The surface that this binder covers is made of helices and neighbouring loops, and it presents a mixture of charged, polar and hydrophobic side chains. It belongs to a SiaC family regulatory phosphoprotein domain-containing protein from the Bacteroidota/Chlorobiota group, of which the sequence here may be a single domain. The binder is a nanobody of 119 residues.

Target: MESLKIEKTLNTPFVHLDPDTGKLEIKGRSVPENPLEFYTPINDWLERFKAQAAERVLSLDVELEYFNTSSSKCLLDVFKKIAQLKASGAAVEINWWCEEFDDDMIEAGKDYQDLLENITFNIRIIAEQ

Starting nanobody: EVQLLESGGGLVQPGGSLRLSCAASGRTDSIYAMAWFRQAPGKERELVSEITKHGRTNYADSVKGRFTISRDNSKNTLYLQMNSLKPEDTAVYYCNALIPVGDDLTDYWGQGTLVTVSS

Structure prediction before any mutation:
Amino acid sequence: MESLKIEKTLNTPFVHLDPDTGKLEIKGRSVPENPLEFYTPINDWLERFKAQAAERVLSLDVELEYFNTSSSKCLLDVFKKIAQLKASGAAVEINWWCEEFDDDMIEAGKDYQDLLENITFNIRIIAEQ
Amino acid sequence: EVQLLESGGGLVQPGGSLRLSCAASGRTDSIYAMAWFRQAPGKERELVSEITKHGRTNYADSVKGRFTISRDNSKNTLYLQMNSLKPEDTAVYYCNALIPVGDDLTDYWGQGTLVTVSS
């Protein structure tokens, strides 16, 4: 299957889903006017990936400067799709990248971690020099 | 499990100001984020402003610099200060709370408060 690549805009993050390496990335700012329209291709890609998920290793890296409440729901759906790949036989993890002093983003990561009890969800700190 | 009650709507002249309030009761300690939406006649409901539980805010471009969202955690009350009001701000304004329920995030809505901006 082909990779998914969505270029960053002012209001939407960069997305790269690489089926060959299993490296998945969402980075930037998520305040889309139509969040379902933006995130649907991502969830559709993950659904199709189930067919080859057995014994694969997948890592999703999320690094967001900000995201709105509608993105919160869409991101949760993405994370649930990642968890479903585990049931299909993949080894999966999610890495939530935060600036060291971004308390809002750190706490958002902890909230997702609590909602996603049966998946590896790591809160990663980007140290400032 | 959360009840939201808006107040503060009314009739105001262009250039005027209003302050909307949304009182939250019930499971308010689990609120993930709160927001104001509005719906004008014949239009879809649109986001006006939102605030996370840690105070980070966002605004629709059409209201930036004129509207200010705030939250009083001690009173479980969300506010929207609306300044420099224009006729295009006329709408029913809805309070929204996003709350974890099971393994999902669920929207709760108030019944709305009418804001009319007219000469």

Residues are numbered sequentially along each chain, not by an antibody convention. Every structure and change in binding described here is a computed prediction, not an observation. Each mutant is made from the incumbent, the best design so far, and compared with it.

Thr52→Arg/Leu98→Gln is predicted to make the binder less sticky toward the target. Thr52, in CDR2, has no steady contact, while Leu98, in CDR3, rests against the target's Thr69 and Lys73. The mutant has no reliable modelled pose, so its contacts are unknown. Either the bulky new cation or the loss of leucine's nonpolar surface could be responsible.

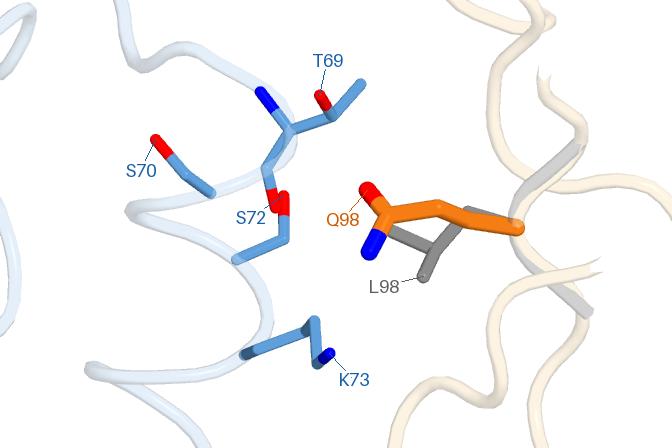
Leu98→Gln, laid onto the incumbent's pose near target Thr69 and Lys73, with the old side chain gray, the new one orange and target residues blue. In every panel, a dashed line is a polar contact in that particular model; the text goes by what most predictions agree on, which may be fewer bonds.

The binder bearing His54→Arg/Asn58→Asp is expected to engage the target far less tightly than the incumbent does. In CDR2, His54 lies against the target's Asp104 and Glu107, and Asn58 only grazes its Tyr66 and Asn68. Arginine might seem a natural partner for two acids, but the mutant cannot be placed with confidence, and this pair alone does not show which mutation is at fault.

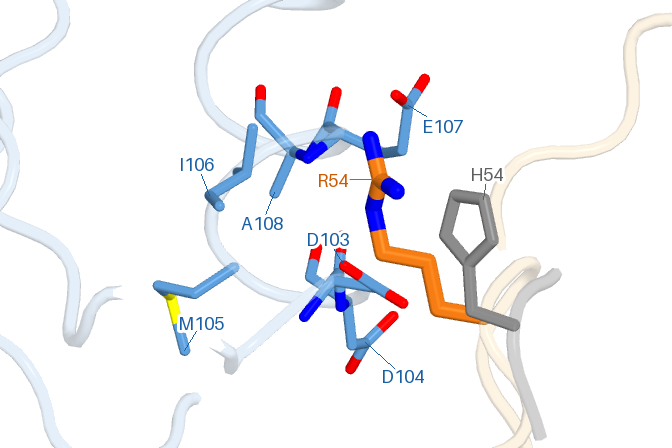
His54→Arg, laid onto the incumbent's pose beside target Asp104 and Glu107.

Introducing Asp104→Glu into the binder lowers predicted binding. This CDR3 aspartate forms a salt bridge with the target's Lys80 while sitting close to the like charge of its Asp77. Glutamate keeps the charge but adds a methylene group. No dependable pose emerges, though the loss suggests that the carboxylate's exact reach matters.

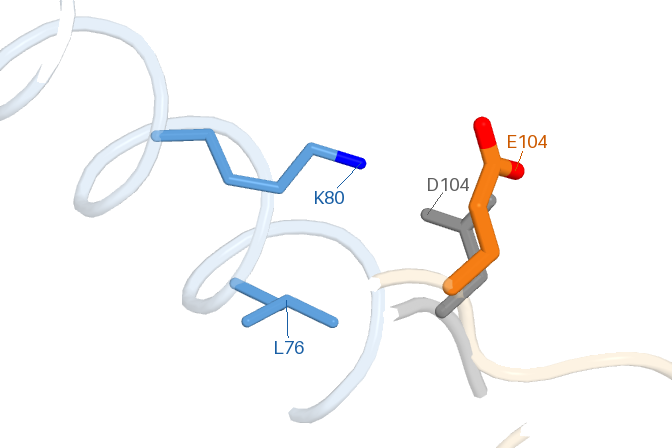
Binder Asp104→Glu, with target Leu76 and Lys80.

Asp104→Glu/Leu105→Glu marks a large predicted regression from the incumbent. The binder's Leu105, also in CDR3, normally nestles against the target's Lys73 and Leu76. The mutant's placement is uncertain, but it fares worse than the previous one, plausibly because a carboxylate is a poor substitute for leucine in a nonpolar contact.

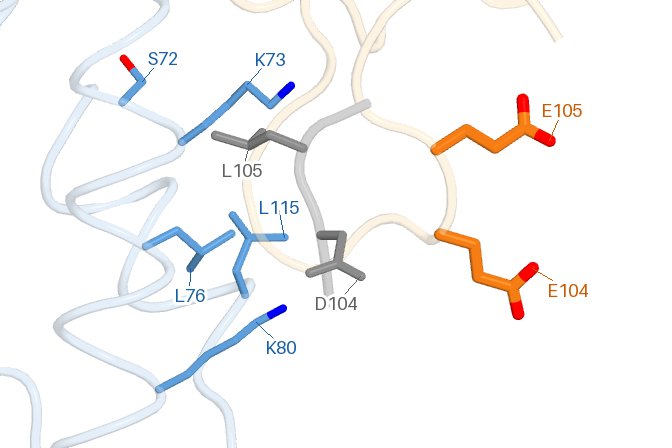
Binder Asp104→Glu/Leu105→Glu, laid onto the incumbent's pose near target Lys73, Leu76 and Lys80.

Leu105→Ile is predicted to strongly disfavor complex formation. Isoleucine matches leucine in size and hydrophobicity but branches closer to the backbone. With no trustworthy pose to inspect, one can only infer that the fit against the target's Lys73 and Leu76, or the conformation of CDR3, depends on leucine's shape.

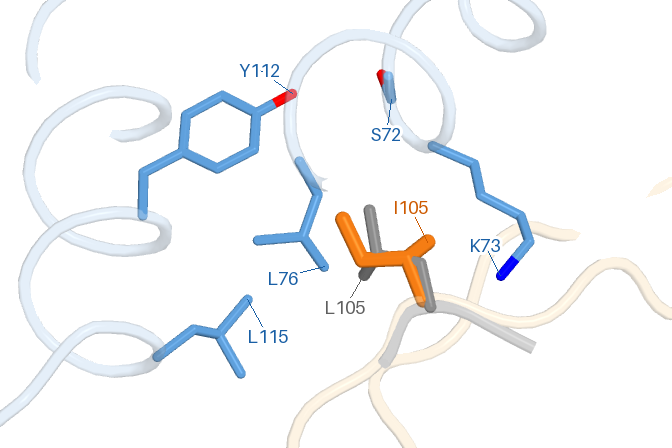
Leu105→Ile, with target Lys73, Leu76 and Leu115.

In the model, Ala33→Asp leaves the binder less sticky toward the target. The methyl group of this CDR1 alanine sits against the target's Thr69. The new arrangement is unresolved, but a larger, charged group may be hard to accommodate there without stripping away its water.

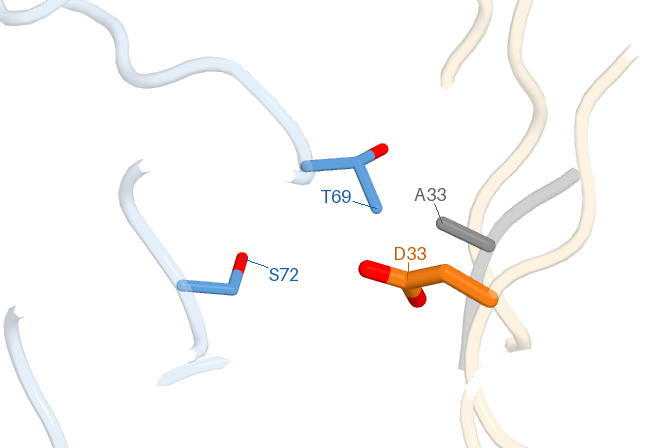
Ala33→Asp, with target Thr69 and Ser72.

The binder bearing His54→Arg/Asp104→Glu is computed to hold the target much more loosely than the incumbent does. These mutations alter both the CDR2 contact with the target's acids and the CDR3 bridge to its Lys80, and no convincing pose results. The glutamate alone costs less, so the arginine probably adds to the damage.

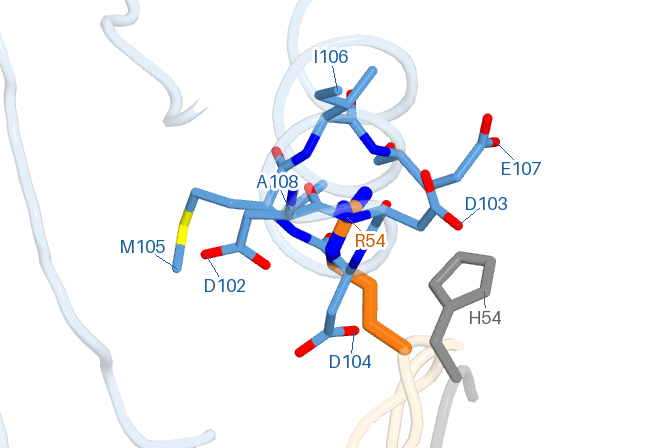
His54→Arg from the double mutant, laid onto the incumbent's pose near target Asp104 and Glu107.

Introducing His54→Arg alone sharply lowers predicted binding, so this mutation could account for the losses of both double mutants that contain it. Again the pose is uncertain. The target's Asp104 and Glu107 apparently do not welcome just any cation, and a long, flexible arginine may fit poorly where the compact ring lay.

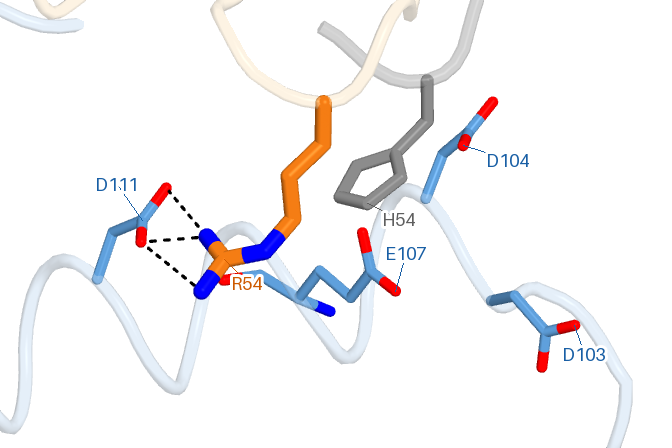
His54→Arg, with target Asp103, Asp104, Glu107 and Asp111.

Pro100→Ala/Asp107→Gly represents a steep computed decline from the incumbent. In CDR3, Pro100 just brushes the target's Leu115, and Asp107 forms a salt bridge with its Lys73. The mutant gives up that charge pair, and both replacements permit more backbone motion. A looser loop is one possible cause, but there is no firm pose and the two effects cannot be separated.

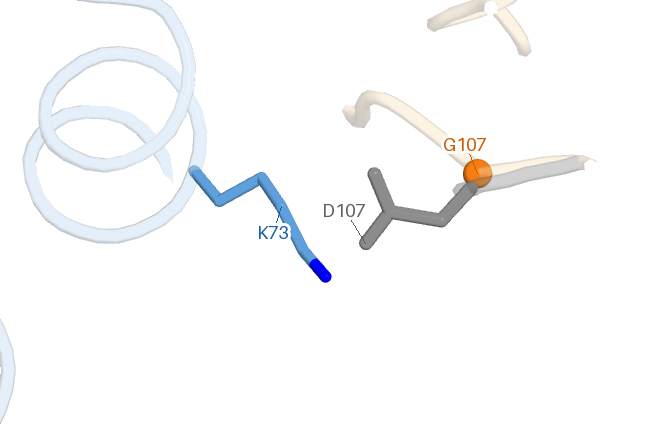
Asp107→Gly, laid onto the incumbent's pose beside target Lys73.

Leu105→Gln is expected to weigh heavily against complex formation. Glutamine is roughly as large as leucine but ends in a polar amide. Although its contacts cannot be assigned, it is probably a poor partner for the target's Leu76 and the hydrocarbon stem of Lys73.

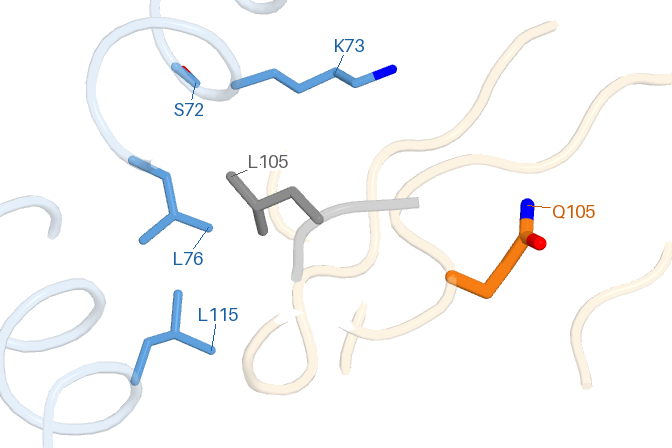
Leu105→Gln, laid onto the incumbent's pose near target Lys73 and Leu76.

Asp104→His renders the binder much less sticky in the prediction. Histidine would relieve the repulsion from the target's Asp77, but it cannot maintain the salt bridge to Lys80. The mutant finds no secure pose, and its loss exceeds that of glutamate, suggesting that negative charge is valuable here.

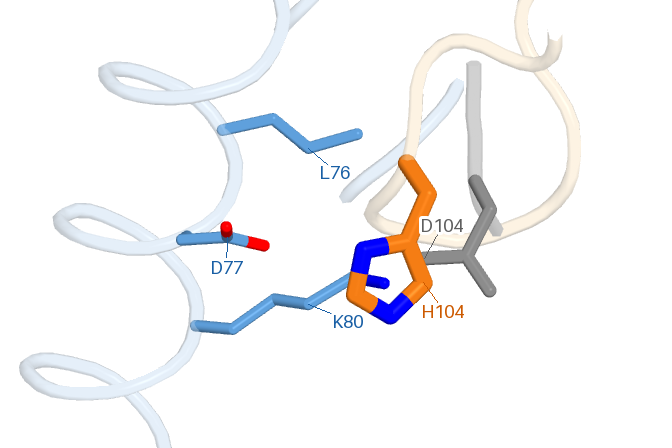
Binder Asp104→His, laid onto the incumbent's pose near target Asp77 and Lys80.

The binder bearing Leu105→Ser is predicted to grip the target far more weakly than the incumbent does. Serine is small and polar, and would leave much of the surface on the target's Lys73 and Leu76 uncovered. Its pose is also undetermined. Taken together, the substitutions at this position imply a need for both nonpolar bulk and a particular shape.

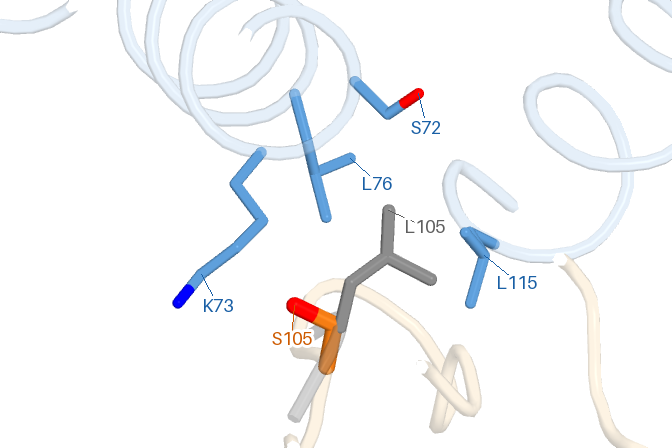
Leu105→Ser, laid onto the incumbent's pose near target Lys73 and Leu76.

Introducing Asp104→Ile/Asp107→Gln into the binder greatly reduces modelled binding. Two CDR3 carboxylates disappear at once, and with them the means of bridging to the target's Lys80 and Lys73 from these positions. The complex cannot be reliably modelled, and neither mutation can be singled out. The unchanged starting design remains the incumbent.

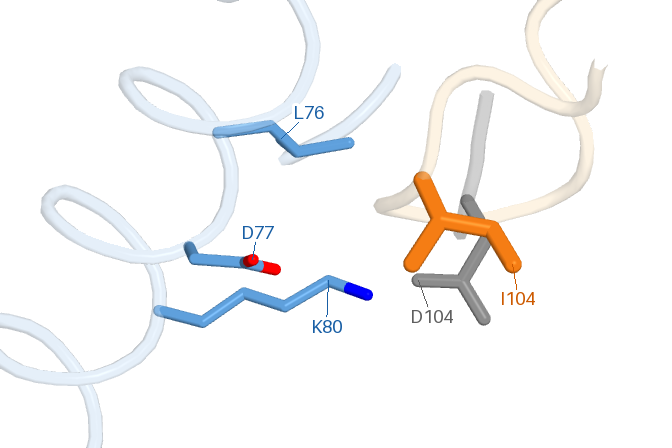
Binder Asp104→Ile, laid onto the incumbent's pose near target Leu76, Asp77 and Lys80.

Arg56→Tyr/Asp107→Tyr brings a large predicted improvement on the incumbent. Arg56, in CDR2, had leaned on the target's Tyr66 and Asp104 and formed salt bridges with its Asp102 and Asp104. Tyr56 instead lies against the target's loop residues Val31, Tyr66, Phe67 and Asn68. In CDR3, Tyr107 exchanges the salt bridge to the target's Lys73 for packing against that lysine and Thr69. Broad aromatic rings may suit these patches better than charges do, since exposed salt bridges must compete with water.

The pose also shifts. The binder's Tyr32 gains hydrogen bonds to the backbone of target Asp111 and Tyr112 and rests against the latter. Meanwhile, the binder's Glu50 loses its packing against target Asn68 and Thr69, and His54 leaves target Glu107. Credit belongs to the two mutations jointly, and both are carried forward in the new incumbent.

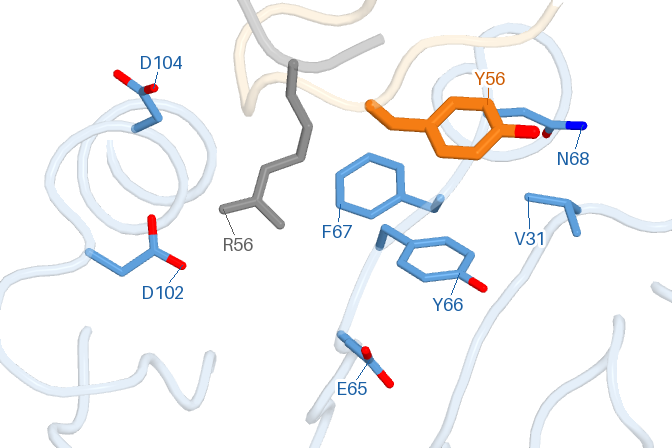
Arg56→Tyr, with target Val31, Tyr66, Phe67, Asn68, Asp102 and Asp104.

His54→Trp is predicted to favor complex formation. In the shifted pose, His54 touches the target's Tyr66, Phe67, Asp104 and Met105 and hydrogen-bonds to the Phe67 backbone. The larger indole keeps Phe67 and Asp104, extends to Ser72, Glu107 and Ala108, and both contacts and hydrogen-bonds to Asp111. The binder's Lys53 gains a salt bridge to target Glu107, although Tyr32 loses its hold on target Tyr112 and Thr52 loses contact with target Asn68. A neutral side chain that combines packing with a hydrogen bond seems to suit this site. Trp54 joins the two tyrosines in the incumbent.

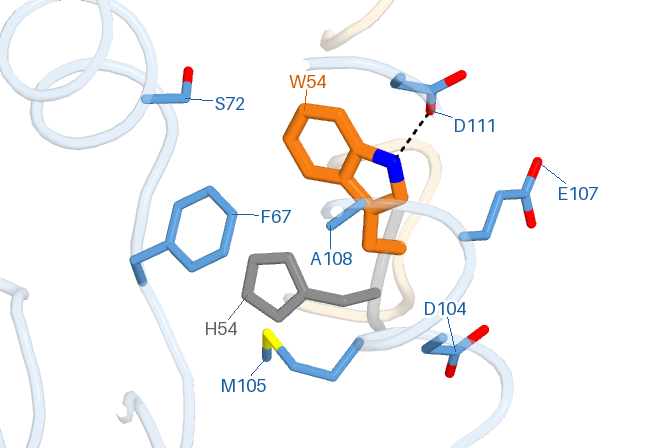
His54→Trp, with target Phe67, Ser72, Asp104, Glu107, Ala108 and Asp111.

Trp54→Asn leaves the binder about as sticky as the incumbent in the model. Asparagine gives up the indole's broad contacts and its bond to target Asp111, but it hydrogen-bonds to the backbone of target Phe67 and touches Phe67 and Met105. The binder's Thr52 also bonds to that backbone, and Tyr32 recovers its contacts with target Tyr112, while Lys53 loses its bridge to target Glu107. These exchanges apparently balance, so bulk is not essential at position 54. The contacts do not explain why histidine, which bonds to the same backbone, falls short of tryptophan when asparagine does not. The incumbent keeps Trp54.

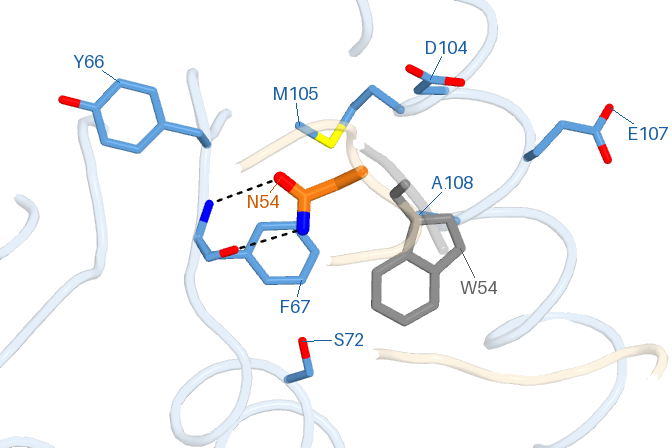
Trp54→Asn, with target Phe67, Met105 and Ala108.

The best design overall carries His54→Trp/Arg56→Tyr/Asp107→Tyr. It is predicted to bind far better than the starting nanobody, and its interface is modelled with confidence.

Final nanobody: EVQLLESGGGLVQPGGSLRLSCAASGRTDSIYAMAWFRQAPGKERELVSEITKWGYTNYADSVKGRFTISRDNSKNTLYLQMNSLKPEDTAVYYCNALIPVGDDLTYYWGQGTLVTVSS

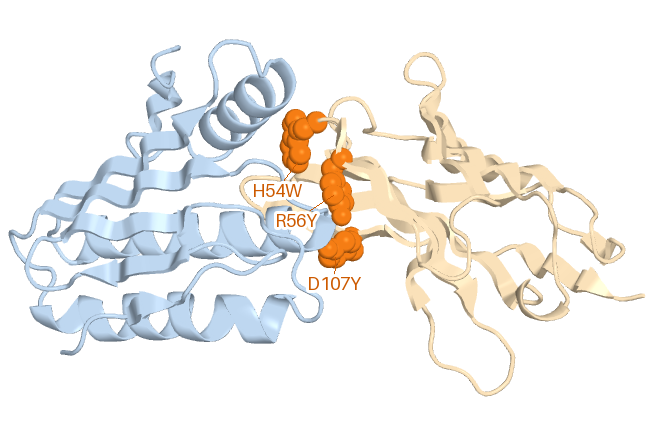
The whole final complex, with the target pale blue, the binder pale orange and the side chains that differ from the start as orange spheres.

For this target, the predictions favor a CDR2 that presents neutral side chains able to pack and hydrogen-bond. Tryptophan or asparagine serves at binder position 54, near the target's Phe67, and tyrosine at 56 covers its Val31, Tyr66 and Asn68. That tyrosine is favored together with one at binder position 107, although the latter is not among the final model's interface contacts. Around them, the binder's Tyr32 and Lys53 engage target Asp111, with Lys53 also reaching Glu107, while Ala33, Glu50 and Leu98 gather around target Thr69.

In CDR3, the predictions favor acids facing the target's lysines, with Asp103 bridging to Lys80 and Asp104 to both Lys73 and Lys80. Beside them, the binder's Leu105 fits against target Lys73, Leu76 and Leu115. The changes to avoid, all tested in the starting design, are arginine at binder position 54, aspartate at 33, lengthening or neutralizing the acid at 104, and replacing Leu105 with a polar residue or even with isoleucine.